Changing a nanobody against a BON domain protein

The target is a BON domain-containing protein from Actinoplanes rishiriensis.

Target sequence: MTPFTSGSPGEPDRGFAASPTPADVDLAVHAAHCLVEALAGDTYEIAVQAQNGVVVLEGVVASDRARTFAHRVVWAVPAVRDVSNRLVVA

Starting nanobody, numbered sequentially along its chain: EVQLVESGGGLVQAGGSLRLSCVASGITSTMFSMAWYRQPPGNERDWVATIIGGILIYADSVKGRFTVSRDNAKNTLYLQMNSLEPEDTATYYCWDRDRQIWGQGTLVTVSS

All structures and binding outcomes here are predicted by computation, and none has been measured.

What happens when the binder takes Gly54 to Ala, Ile55 to Thr and Ile57 to Tyr in CDR2, with Arg97 to Phe in CDR3? The candidate is predicted to weaken binding, so the starting design remains the reference. In that design, Gly54 makes a backbone hydrogen bond with the target's Ile46, and Arg97 hydrogen-bonds to the target's His33. Ile55 lies against the target's Ala32, Leu35, Tyr44, Ile46 and Val48, and Ile57 against its Ala28, Val29 and Val48. The candidate cannot be placed reliably. Polar or bulky replacements may suit this hydrophobic patch poorly, but no single change can be blamed.

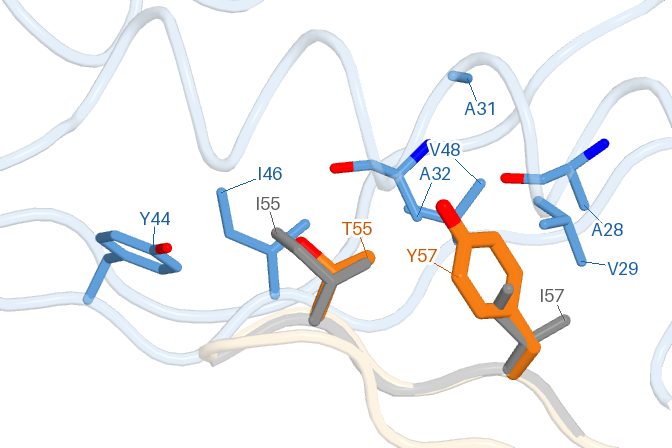
Ile55 to Thr and Ile57 to Tyr, overlaid on the earlier pose near the target's Val29, Ala32 and Ile46, with old side chains gray, new ones orange and target residues blue. Dashes in these pictures mark polar contacts in a single prediction; the description keeps to bonds found in a majority of the models.

How does the binder fare with Gly54 to Asn, Leu56 to Thr, Arg97 to His and Gln100 to Arg? Predicted binding is about the same, and the reference stays. The binder moves, bringing Asn54 against the target's Tyr44 and Ile55 against its Val36. Thr56 keeps the backbone hydrogen bonds to the target's Ile46 and Val48, which pair CDR2 with a target strand, but loses leucine's contacts with Glu45 and Ala47. His97 only grazes the target's Met1, and position 100 has no lasting contact either way. Gains and losses may cancel.

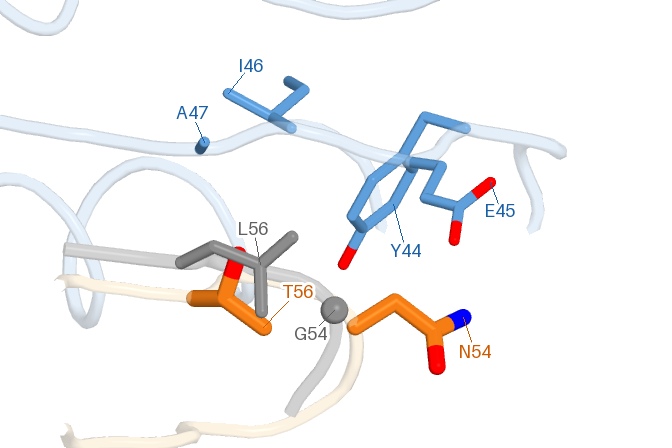
Leu56 to Thr and Gly54 to Asn beside the target's Tyr44, Glu45, Ile46 and Ala47.

What about Ile57 to Pro in the binder's CDR2? This is predicted to weaken binding and is dropped. Isoleucine covered the target's Ala28, Val29 and Val48, while proline yields no dependable complex. Proline has less reach and constrains the backbone, so it may disturb the neighboring strand pairing as well.

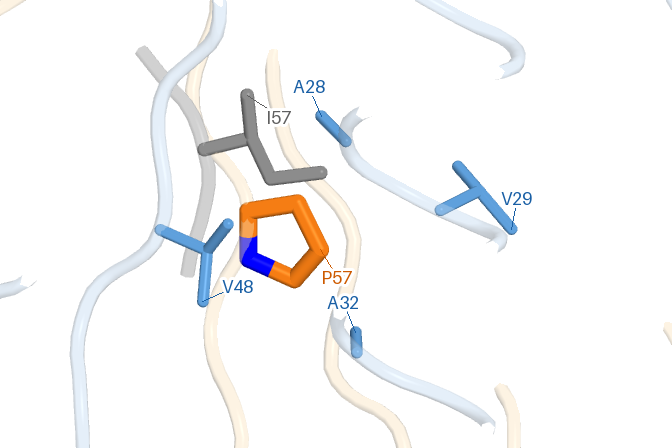
Ile57 to Pro near the target's Ala28, Val29, Ala32 and Val48.

What does the binder's Arg97 to Asn do by itself? It is predicted to strengthen binding greatly and becomes the reference. Arginine's hydrogen bond to the target's His33 disappears, and asparagine finds no regular partner. As the binder resettles, its Trp47 also leaves the target's Val25, and its Ile57 leaves the target's Val48. These losses do not explain the gain, though they suggest that the arginine's bond is dispensable.

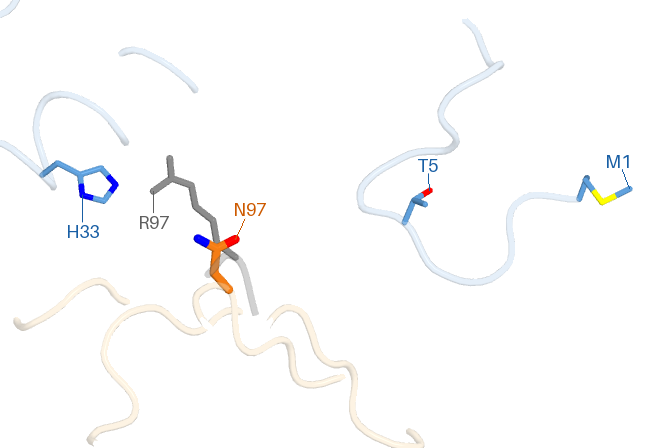
Arg97 to Asn with the target's Met1, Thr5 and His33.

What follows from Gly53 to Asp in the binder's CDR2? Binding is predicted to strengthen, and this change is carried forward. Glycine had no consistent contact, whereas aspartate rests against the target's Val36 and Tyr44 and hydrogen-bonds to the tyrosine. The binder shifts, and its Asp60 loses a hydrogen bond to the target's Gln49. Filling unused space beside Val36 plausibly outweighs that loss.

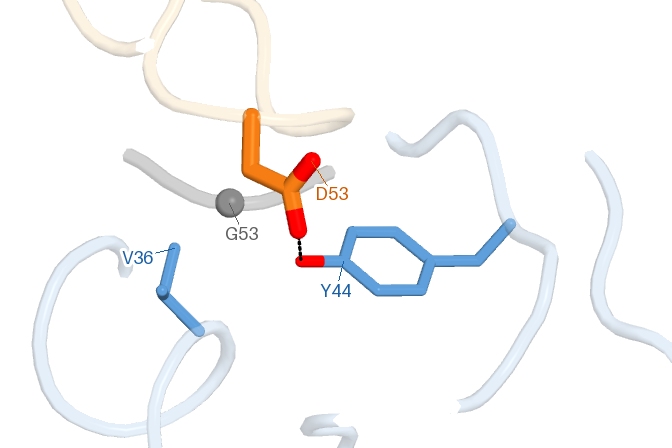
Gly53 to Asp beside the target's Val36 and Tyr44.

How does Trp95 to Arg, at the base of the binder's CDR3, turn out? It is predicted to weaken binding sharply and is discarded. The tryptophan had no sustained contact with the target, yet the arginine candidate has no trustworthy placement. Contacts offer no explanation, but the aromatic ring may support the nanobody's own structure.

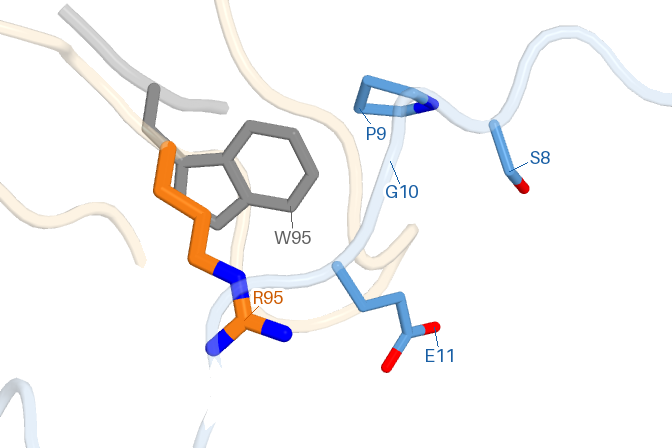
Trp95 to Arg with the target's Ser8, Pro9, Gly10 and Glu11.

And Thr50 to Trp in the binder's CDR2? The change is predicted to weaken binding, leaving the reference in place. Threonine did not engage the target, and tryptophan merely brushes the target's Pro3 while the binder changes position. The large ring may disturb the fit while burying little in return.

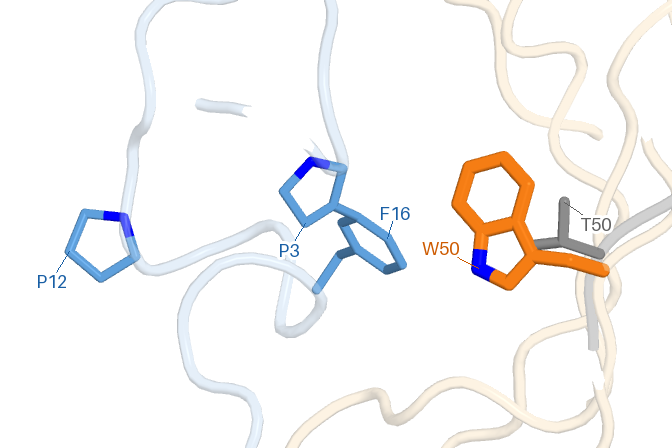
Thr50 to Trp with the target's Pro3, Pro12 and Phe16.

What comes of pairing Asp53 to Val with Leu56 to Met in the binder? Together they are predicted to strengthen binding, making this the new reference. In an adjusted pose, Val53 keeps the contact with the target's Val36 but gives up Tyr44, hydrogen bond included. Met56 lies along the target's Glu45 and Ile46, where leucine met Glu45 and Ala47, and both backbone bonds survive. A nonpolar neighbor may suit Val36 better than a charged one, although the two changes cannot be credited separately.

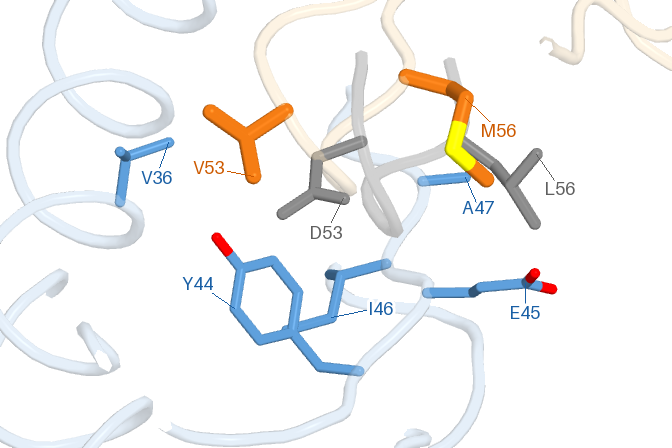
Leu56 to Met and Asp53 to Val near the target's Val36, Tyr44, Glu45 and Ile46.

What is the effect of Ile52 to Leu in the binder's CDR2? Binding is predicted to weaken considerably, so isoleucine stays. In the reference it sits against His33 and Val36 on the target's helix. Leucine touches both and adds Ala32, but the binder moves. The extra contact does not account for the result, and isoleucine's branching close to the backbone may be what fits here.

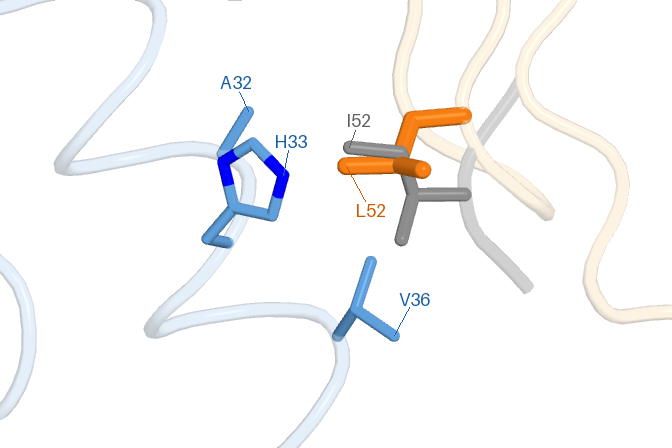
Ile52 to Leu against the target's Ala32, His33 and Val36.

What does the binder's Gly54 to Ala do alone? It leaves predicted binding essentially unchanged and is not adopted. Alanine retains the backbone bond to the target's Ile46 and adds a contact with Tyr44. There seems to be room for a methyl group, but little reward for it.

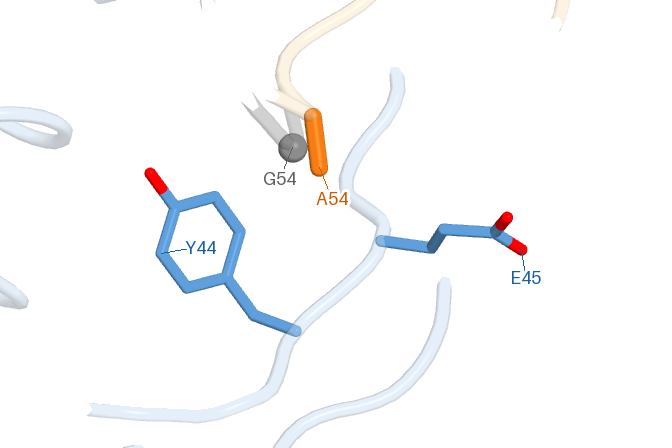
Gly54 to Ala beside the target's Tyr44 and Glu45.

What if the binder combines Phe32 to Tyr and Ser33 to His in CDR1 with Gly54 to Asn and Ile55 to Val in CDR2? This set is predicted to strengthen binding, and all four changes enter the reference. Phenylalanine touched only the target's Val36, while Tyr32 also lies against the target's His33 and hydrogen-bonds to it. The binder's own His33 skims the target's Val29 and His33, where serine had no stable contact. Asn54 adds the target's Tyr44 and keeps its backbone bond. Val55 trades the target's Leu35 for Val36 while holding the rest of the hydrophobic patch. The tyrosine's hydroxyl is a plausible contributor, but its effect is not isolated.

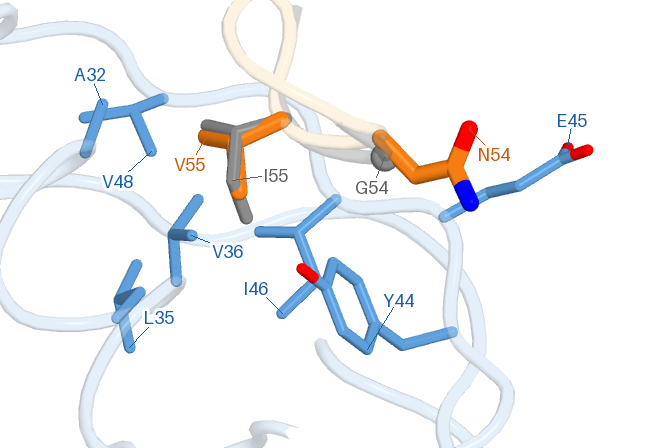
Ile55 to Val and Gly54 to Asn among the target's Ala32, Leu35, Val36, Tyr44 and Ile46.

How does the binder respond to Asn54 to Ile? The change is predicted to weaken binding markedly and is set aside. Isoleucine keeps the target's Tyr44 and the backbone bond to Ile46, and also reaches Leu39. However, the binder's Val55 loses the target's Val36 and Tyr44, and its Trp47 loses a contact with the target's Val25 that the reference has regained. Since glycine, alanine and asparagine are all tolerated, branching next to the backbone may strain this turn.

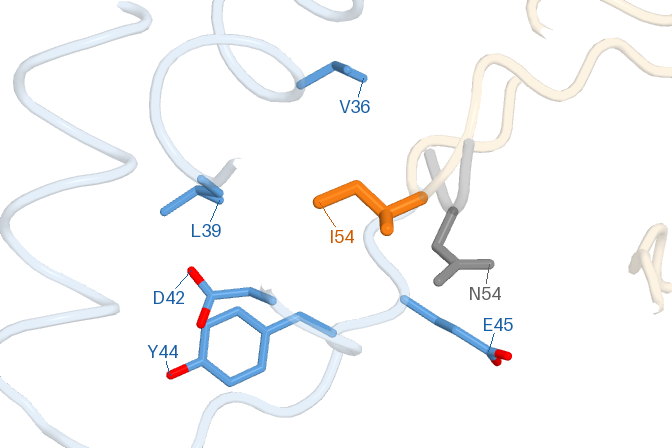
Asn54 to Ile near the target's Val36, Leu39 and Tyr44.

What results from Tyr32 to Lys, Val55 to Leu, Ile57 to Asp and Tyr58 to Leu in the binder? A large weakening of binding is predicted, and none is kept. Tyr32 held the target's His33 and Val36, Val55 filled the patch between helix and strand, Ile57 covered the target's Ala28 and Val29, and Tyr58 lightly met its Ala47. No credible complex emerges for the candidate. Placing charges against largely nonpolar surface is a likely cost, though the individual effects are unknown.

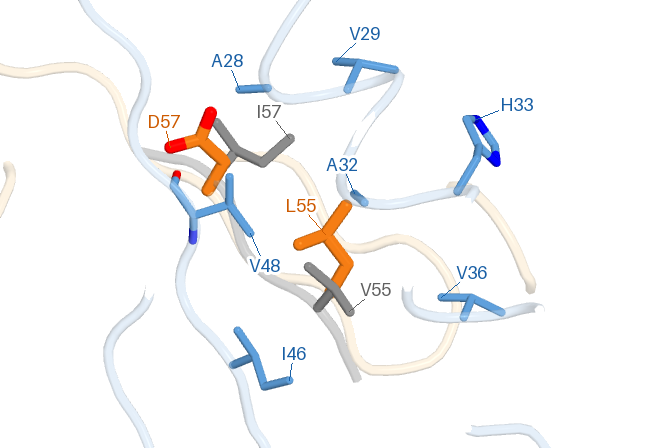
Val55 to Leu and Ile57 to Asp, overlaid on the earlier pose near the target's Ala28, Val29, Ala32 and Val48.

What about Asn54 to Asp in the binder? Predicted binding holds roughly level, and the reference keeps asparagine. Despite some movement of the binder, aspartate preserves the contact with the target's Tyr44 and the backbone bond to Ile46. The two side chains are nearly the same shape, which suggests that shape matters more than charge here.

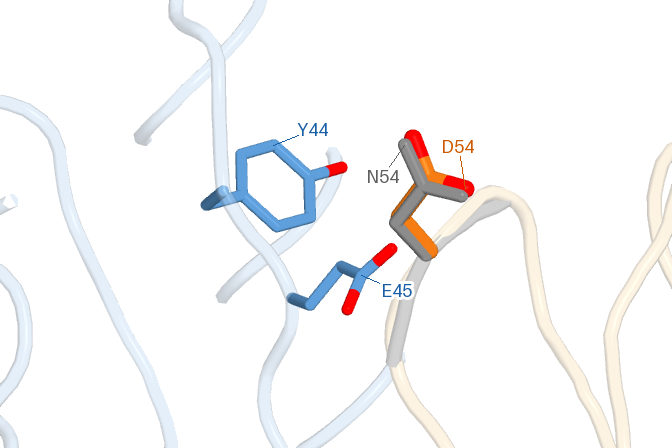
Asn54 to Asp beside the target's Tyr44 and Glu45, with the old binder overlaid on the new pose.

What happens with the binder's Ile52 to Arg? It is predicted to weaken binding substantially and is not retained. Arginine keeps isoleucine's contacts with the target's His33 and Val36 and adds a hydrogen bond to the histidine. But the binder repositions, and its Tyr32 loses both of those target residues, along with its own hydrogen bond. The long side chain appears to displace a useful neighbor.

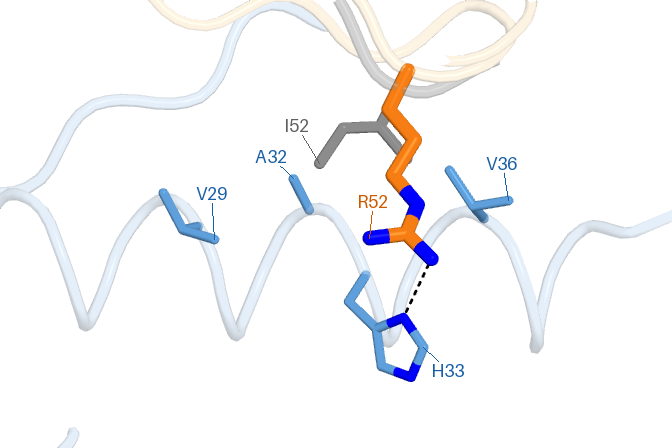
Ile52 to Arg near the target's Val29, Ala32, His33 and Val36.

And the binder's Ile52 to Phe? Binding is predicted to weaken greatly, and the reference stands. The ring meets the target's Ala32 and His33 but gives up Val36. In the altered pose, the binder's Ile57 gains the target's Ala32, while its Tyr32 again loses its hold on the helix. With leucine, arginine and phenylalanine all costly, this site seems to need isoleucine's particular shape, beyond mere hydrophobicity.

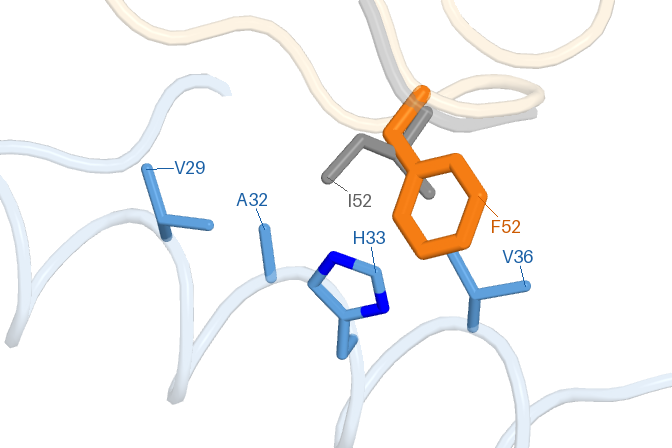
Ile52 to Phe near the target's Val29, Ala32, His33 and Val36.

The best design overall is the reference carrying Tyr32, His33, Val53, Asn54, Val55, Met56 and Asn97. It is predicted to bind far more strongly than the starting nanobody, with a confidently modelled interface.

Final sequence: EVQLVESGGGLVQAGGSLRLSCVASGITSTMYHMAWYRQPPGNERDWVATIIVNVMIYADSVKGRFTVSRDNAKNTLYLQMNSLEPEDTATYYCWDNDRQIWGQGTLVTVSS

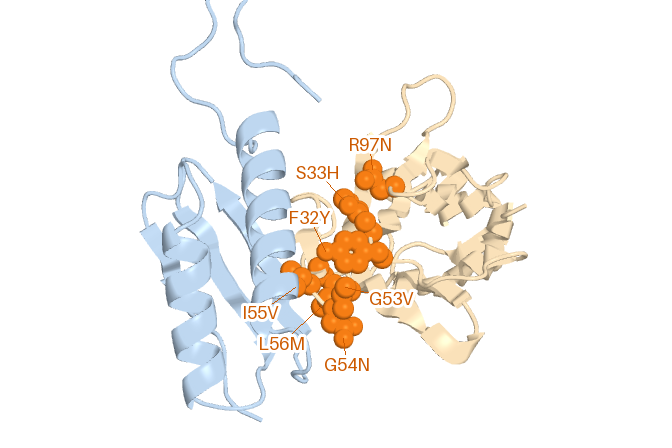
The final complex, with the target pale blue, the binder pale orange and side chains that differ from the start as orange spheres.

What does this target want from a binder? The predictions favor a CDR2 whose backbone pairs with the target's Ile46 and Val48 through positions 54 and 56, while hydrophobic side chains cover the adjoining helix. On the binder, that means isoleucine at 52, a compact side chain such as valine at 53, valine or isoleucine at 55, methionine or leucine at 56, and isoleucine at 57. Position 54 accepts glycine, alanine, asparagine or aspartate. Tyr32 offers both a ring and a hydrogen bond to the target's His33. From the framework, Trp47 and Asp60 meet the target's Val25 and Pro20, while Lys63 hydrogen-bonds to its Gln49 and forms a salt bridge with its Glu58.

The predictions also favor asparagine over arginine at binder position 97, and keeping Trp95, although neither preferred residue contacts the target consistently. They argue against replacing Ile52, and against tryptophan at 50, isoleucine at 54 and proline at 57. Charges at 32 and 57 are suspect too, though they appear only together with other changes.